# An antibody Fv against an MmcQ/YjbR family protein

The target was an MmcQ/YjbR family DNA-binding protein from Hyphomicrobiales.

Target sequence: MTYEEVRRIALAWPGVEDGTSYGTPALKIKGKFFTRLKEDGDSLVIKDVDPDERDMLMEASPDIFYITDHYKGWPMVLIRLSKAHPQQVKPLLFRSWKATAPKRLVKAFEEQAQAR

Starting Fv, numbered sequentially along each chain: VH: EVKLHQSGAELVNPGASVKISCKAPGYDYLVNVLEWVKQRPGHGLEWIGEIWLNNGRTNYNEKFKDKATFTADTSSNTAYMQLSSLTSDDSAVYYCAKTRARYWGQGTTVTVSS VL: DIELTQSPSSMYASLGERVTITCKASQDISNHLNWFQQKPGKSPKTLIYHTNYLMDGVPSRFSGSGSGQDYSLIISSLEFEDMGIYYCLQSRSYPRTFGGGTKLELK

Predicted complex (target, then binder):
């Protein structure tokens, strides 16, 4: 998948907005960091992935999920978008959106989805 | 909140087999791994192995590879462990666990009659 | 297999005392260490994962520290409910292995 597909998926969620972080494209939620594209143009930074979850993802799909030393101290994982499917990326992004967004926005979004 | 529910206690004859179940709540996003642990007085805790529910991948402790067999039913999110050729050494409490043993089942006591 | 050596094997402590339990691995486990408590007749309850991450609902008097081969569980002020057996578990390598346990009893 591509960063544009990531944008299209995530911008559908309340409070998500375009921005930049460290000079590359990023998404924010009400000004808070959410995700960004790395300088290689292919790697996405996903937050709210603890060290055990990260290890298990990397063991399951080492061609998709990885980490560098910079991220070892953070609850984050790197995704090679060119190798990944939306089915792998969307759930992780959604979980991080729920953890980052104001609780009122999350509650309203979930109630509206149930009413469908 | 992850609650693991195991099948009930078993009293079995030597040489028989027993099958223990472990039901986990809902599907995890990308990785869903259930583990099995043996506990006996005087022998501490022993990791038997794990099964990855999303693809059936297994990792066995070499010590148990000829004793234990893991299977799963992904539709019910249930893992199974079969213990074969039972002896008195197999009498123990068996736990299932999840996410590198962050969550534990209630345990299943297996008693092999003398 | 990675061997985990817990110290002490048993201890008595008073209410309000600071308790430290150690776990030494036979090789570097890179913070892949859990601590769990087991009470008589009950299933294990994980307190800490990945060296120092506190499980939800675990009192803040529990903490973990360490790196490499040397790890510690700390109870800052002992309470009645903290009696039981404490185990460490490594998840760095297959097979996963457990420490021998530390029995904590009220003085």
């Amino acid at each position: 998948m591509t960063y544009e597909e990531v944008r299209r998926i995530a911008l559908a969620w309340p409070g998500v907005e375009d921005g930049t972080s460290y000079g590359t494209p990023a998404l924010k939620i009400k000004g808070k960091f959410f995700t960004r594209l790395k300088e290689d143009g292919d790697s996405l930074v996903i937050k709210d992935v603890d060290p055990d979850e990260r290890d298990m993802l990397m063991e399951a799909s080492p061609d998709i999920f990885y980490i560098t030393d910079h991220y070892k101290g953070w609850p984050m994982v790197l995704i090679r978008l060119s190798k990944a499917h939306p089915q792998q990326v969307k759930p992780l992004l959604f979980r991080s959106w729920k953890a980052t967004a104001p609780k009122r926005l999350v509650k309203a979004f979930e109630e509206q989805a149930q009413a469908r | 909140e992850v609650k693991l529910h195991q099948s009930g206690a078993e009293l079995v004859n030597p040489g028989a087999s027993v099958k223990i179940s472990c039901k986990a709540p809902g599907y995890d996003y990308l990785v869903n791994v259930l583990e099995w642990v043996k506990q006996r007085p005087g022998h501490g805790l022993e990791w038997i192995g794990e099964i990855w529910l999303n693809n059936g991948r297994t990792n066995y402790n070499e010590k148990f590879k000829d004793k234990a067999t893991f299977t799963a039913d992904t539709s019910s999110n249930t893992a199974y462990m079969q213990l074969s050729s039972l002896t008195s050494d197999d009498s123990a409490v068996y736990y299932c666990a999840k996410t590198r043993a962050r969550y534990w089942g209630q345990g299943t006591t297996v008693t092999v009659s003398s | 297999d990675i061997e985990l050596t817990q110290s002490p094997s048993s201890m008595y402590a008073s209410l309000g005392e600071r308790v430290t339990i150690t776990c030494k691995a036979s090789q570097d486990i890179s913070n892949h260490l859990n601590w769990f408590q087991q009470k008589p007749g009950k299933s294990p309850k994980t307190l800490i994962y990945h060296t120092n991450y506190l499980m939800d609902g675990v009192p803040s008097r529990f903490s973990g520290s360490g790196s490499g081969q040397d790890y510690s569980l700390i109870i800052s002020s002992l309470e009645f409910e903290d009696m039981g057996i404490y185990y460490c578990l490594q998840s760095r390598s297959y097979p996963r292995t457990f420490g021998g346990g530390t029995k904590l009893e009220l003085k």

Every structure and binding effect here came from computation, not from laboratory measurement.

## CDR-L3 and the VH loops

Let's begin in CDR-L3, where the VL Y94D variant showed reduced predicted binding. The tyrosine had rested against target E59 and hydrogen-bonded to it, whereas the aspartate held no lasting contact. A short, negative side chain was probably a poor partner for a glutamate. The starting design remained the baseline.

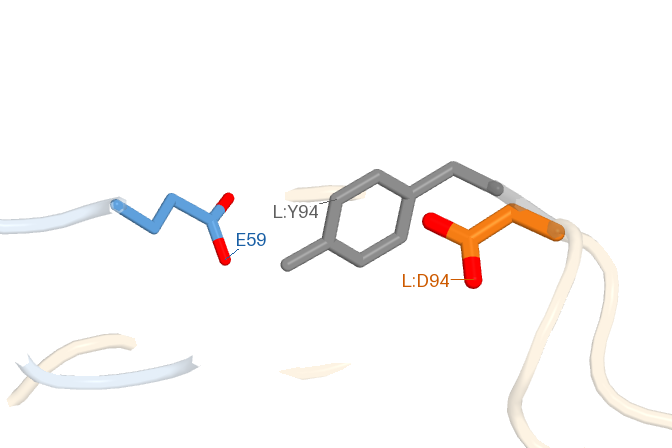
VL Y94D near target E59, with the old side chain in gray, the new one in orange and the target's residues in blue. Throughout, dashed lines are the polar contacts of just the one model drawn; the text counts only contacts that most of the models share.

Here was the call for VH L30Y in CDR-H1 with VH R100Q in CDR-H3: predicted binding was down. The new tyrosine lay against target Q88, where the leucine had met L92. The glutamine still touched target D52 and M56 but, being neutral, gave up the arginine's salt bridges to D52 and D55. Either change could have been responsible, and neither was kept.

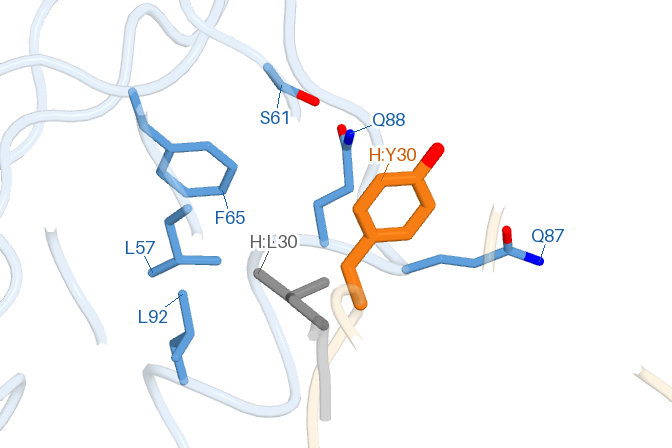
VH L30Y among target L57, S61, F65, Q87, Q88 and L92.

VH N32Q in CDR-H1, together with VH G56L in CDR-H2, was expected to improve binding. Neither position held a steady contact with the target before or after, so the contacts did not explain the gain. An effect on loop shape was possible, though we could not credit either change alone. This candidate became the baseline.

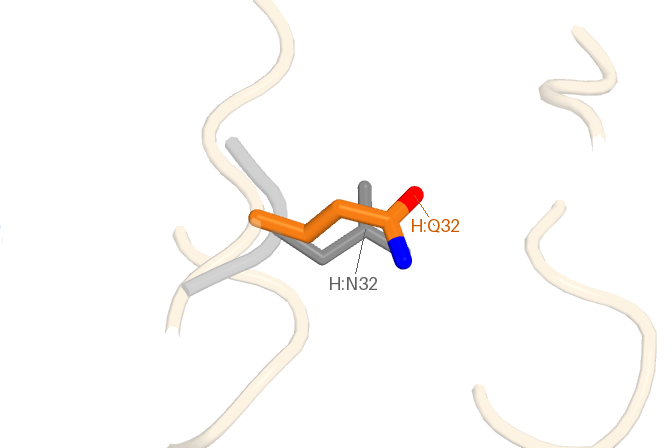
VH N32Q, with no target residue close enough to be drawn.

## The VL framework near target D50

The VL Y49T variant, a framework change, showed greatly reduced predicted binding. The tyrosine had lain against target D50, and the smaller threonine hydrogen-bonded to D52 instead. Across the interface, VH Y29 lost target R95 and VH L30 lost Q88. The new bond apparently could not make up for the ring, and the baseline stood.

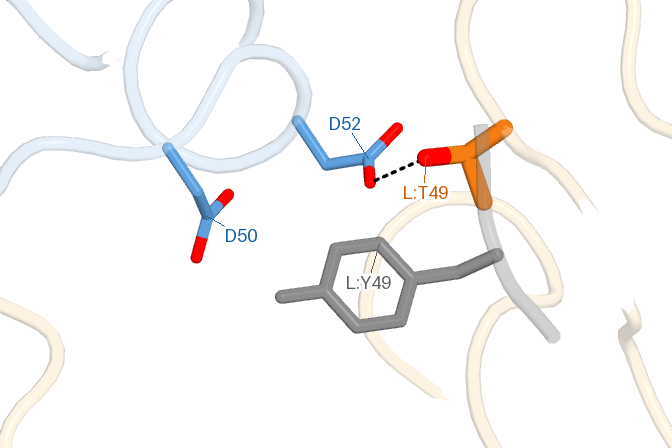
VL Y49T beside target D50 and D52.

For VL Y49L, the call was that predicted binding fell sharply. Leucine kept the contact with target D50 and added D52, and VL N34 gained a hydrogen bond to D52, but VH R100 lost its salt bridge to that aspartate. With both a polar and a greasy replacement rejected, I would infer that the aromatic ring helped arrange the residues around these acids.

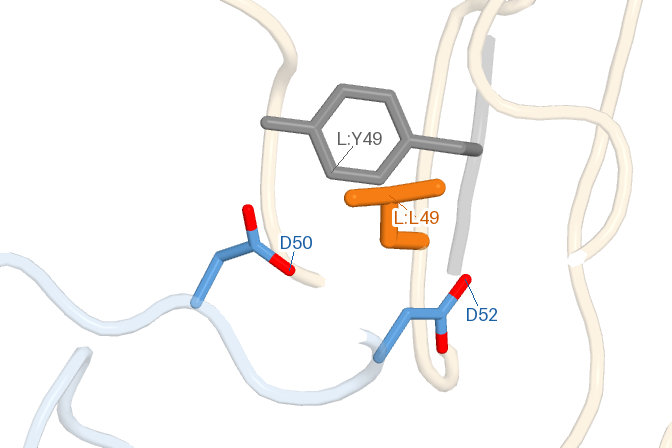
VL Y49L beside target D50 and D52.

## The VH loops and CDR-L2

VH L30I, paired with VH W52I in CDR-H2, was expected to weaken binding greatly. In the baseline, VH L30 nestled among target L57, F65, Q88 and L92. Isoleucine there touched P91 and L92 and made a backbone hydrogen bond to E53. VH W52 had covered target M56, E59 and A60, while its replacement reached only A60.

The pose shifted, and VH R57 lost its salt bridge to target E59. Poorer filling of the hydrophobic surface was a plausible cause, though the two changes could not be separated. Both were dropped.

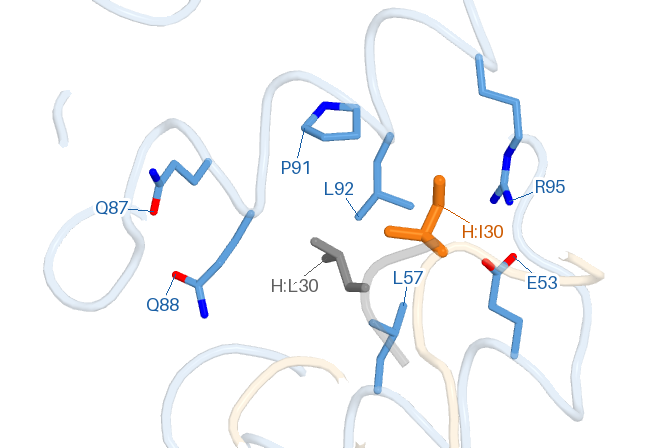
VH L30I among target E53, L57, Q87, Q88, P91, L92 and R95.

The VL Y53W variant, in CDR-L2, showed essentially unchanged predicted binding. Like tyrosine, tryptophan lay against target P51, and it also reached P75. Aromatic rings sit well on proline, and either seemed adequate here. The baseline kept its tyrosine.

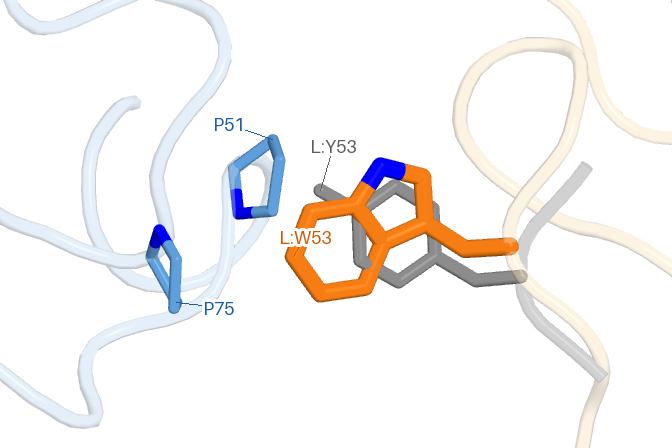
VL Y53W with target P51 and P75.

Here was the call for VH Y29L in CDR-H1 with VH R102E in CDR-H3: predicted binding was far down. VH Y29 had leaned on target R95, and VH R102 had formed salt bridges with D50 and D52. The candidate could not be placed reliably on the target, so we had no new contacts to read. A glutamate facing two aspartates would likely be repelled, but losing the tyrosine may also have mattered. The baseline stayed.

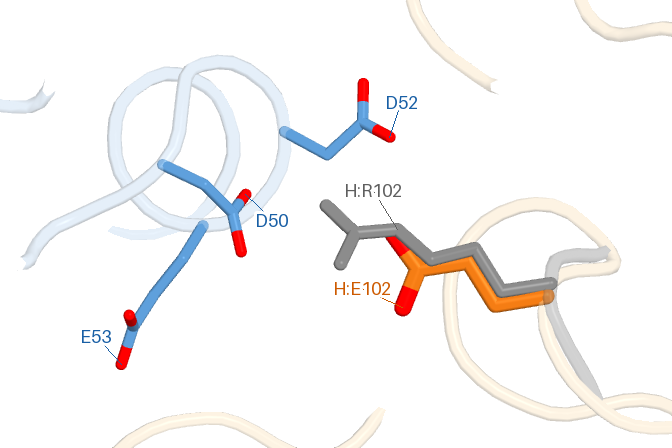
VH R102E near target D50, D52 and E53, with the variant laid onto the earlier design's pose.

VH N59D in CDR-H2, with VH T99N in CDR-H3, was expected to weaken binding. VH N59 had only grazed target E59, and the aspartate made no stable contact. VH T99 had brushed target D52 and M56. Its replacement settled against M56, while VH V33 lost its hold on that methionine. Extra negative charge near target E59 may have hurt, though it was not tested alone, and the pair was set aside.

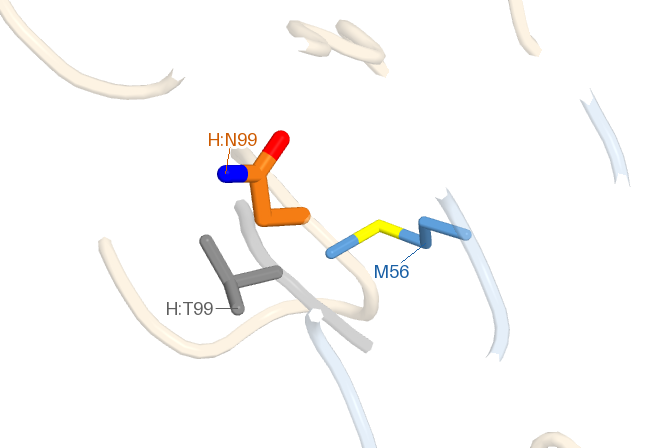
VH T99N next to target M56.

## CDR-L1 and the VH loops around target D55

The VL H32R variant, in CDR-L1, showed improved predicted binding. Histidine had hydrogen-bonded to target D55, and arginine turned that into a salt bridge. Histidine is mostly neutral at physiological pH, so a full positive charge probably suited this acidic helix better. This single change joined the baseline.

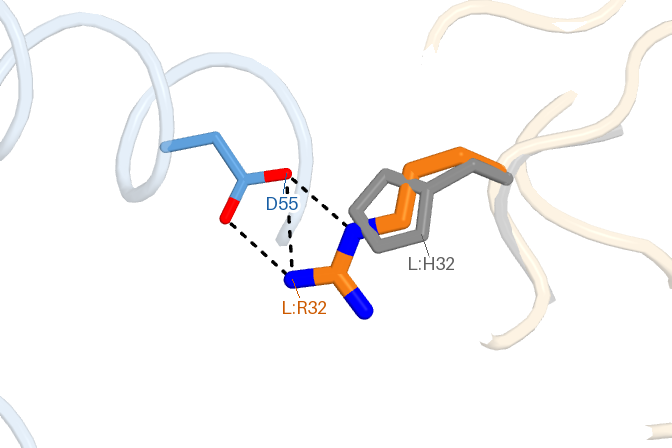
VL H32R facing target D55.

For VH L30I combined with VH R100Q, the call was a steep drop in predicted binding. Of the leucine's partners, target L57, F65, Q88 and L92, isoleucine retained only L92. The glutamine touched target M56 and lacked the arginine's salt bridges to D52 and D55. VL R32 picked up a salt bridge to target D52, but VH V31 and VH W52 both lost M56.

Each change had appeared before with a different partner, also with weaker predicted binding. That suggested value in both original residues without isolating either, and both stayed.

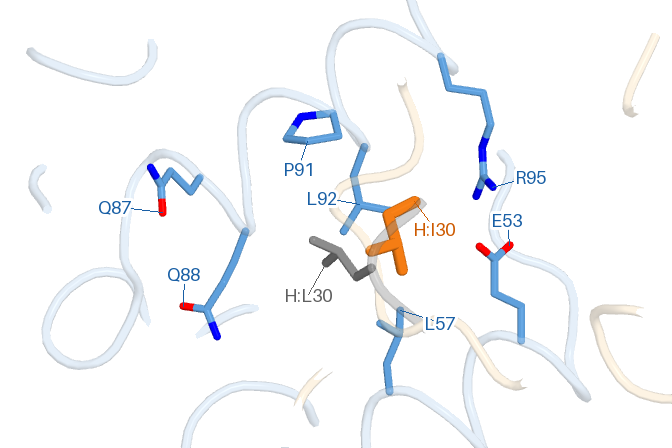
VH L30I among target E53, L57, Q87, Q88, P91, L92 and R95.

VL L33V, in CDR-L1, was expected to leave binding about as it was. Neither side chain engaged the target, which may be why trimming it mattered little, even though VH L30 lost touch with target F65. The change was not carried forward.

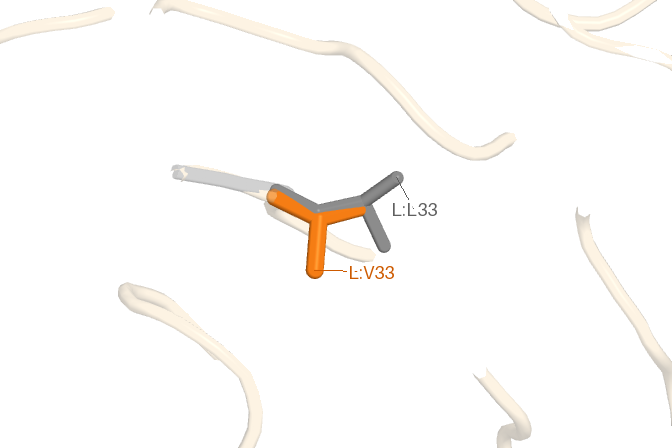
VL L33V, with no target residue near enough to be drawn.

The VL R32E variant showed reduced predicted binding. The salt bridge to target D55 gave way to two negative charges close together. Arginine had now beaten both histidine and glutamate at this position, which fitted a preference for positive charge, and it remained in the baseline.

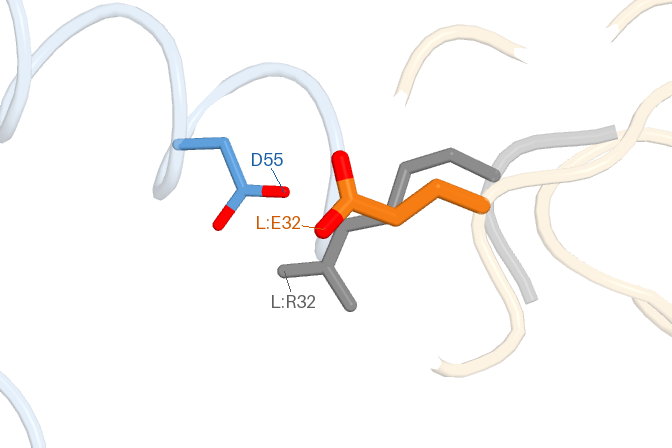
VL R32E facing target D55.

## Around target E59

Here was the call for VH Y27H in CDR-H1 with VL Y94L in CDR-L3: predicted binding was down. VH position 27 had no steady target contact either way. The leucine could not supply the tyrosine's hydrogen bond to target E59, and VH R100 traded its salt bridge with D52 for one with E59. Together with the aspartate result, this suggested that VL position 94 needed both reach and a hydrogen-bond donor, although VH Y27H may have contributed. Neither change was kept.

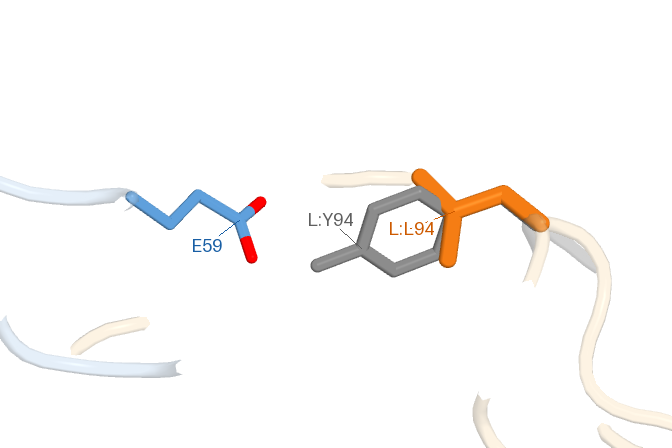
VL Y94L near target E59.

VH R57Y, in CDR-H2, was expected to weaken binding. The arginine had lain along target E59 and formed a salt bridge with it, while tyrosine made no persistent contact. Losing that charge pair was the likely cost, and the baseline stood.

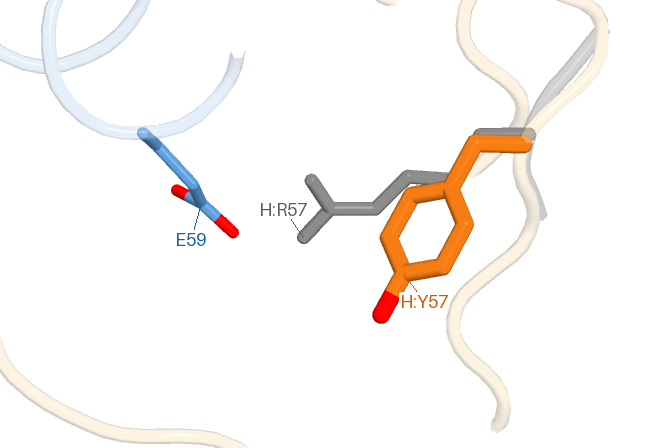
VH R57Y near target E59.

## What this target wants from a binder

The best design carried VH N32Q, VH G56L and VL H32R. It had a confidently modelled interface and better predicted binding than the start.

Its sequence: VH: EVKLHQSGAELVNPGASVKISCKAPGYDYLVQVLEWVKQRPGHGLEWIGEIWLNNLRTNYNEKFKDKATFTADTSSNTAYMQLSSLTSDDSAVYYCAKTRARYWGQGTTVTVSS VL: DIELTQSPSSMYASLGERVTITCKASQDISNRLNWFQQKPGKSPKTLIYHTNYLMDGVPSRFSGSGSGQDYSLIISSLEFEDMGIYYCLQSRSYPRTFGGGTKLELK

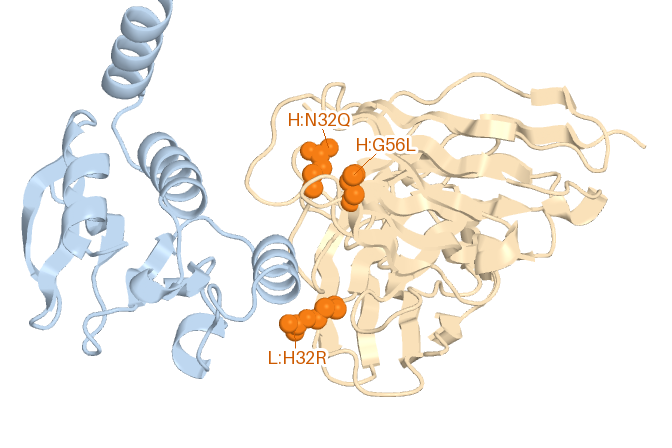
The whole final complex, with the target in pale blue, the binder in pale orange and the side chains that differ from the start as orange spheres.

Above all, the predictions favored positive charge against the target's acidic stretch. VL R32 paired with target D55, and VH R57 with E59, both supported by single changes. VH R100 bridged target D52 and D55, and VH R102 bridged D50 and D52, though those were only changed in pairs. A tyrosine at VL 94 supplied a hydrogen bond to target E59.

Beside those charges, the predictions favored well-fitted hydrophobic and aromatic side chains. VH L30 sat among target L57, F65 and L92, VH V31, V33 and W52 covered M56, and VH Y29 met R95. Either tyrosine or tryptophan served at VL 53, against target P51. Tyrosine was strongly preferred at VL 49, even though it was not among the best design's steady contacts. The VH Q32 and L56 pair was also favored, for reasons the contacts left open.

The predictions argued against adding acids opposite target D50, D52, D55 or E59, removing the salt-bridging arginines, or shrinking the interface aromatics. New contacts alone were a poor guide, since several candidates gained some and were still predicted to bind more weakly.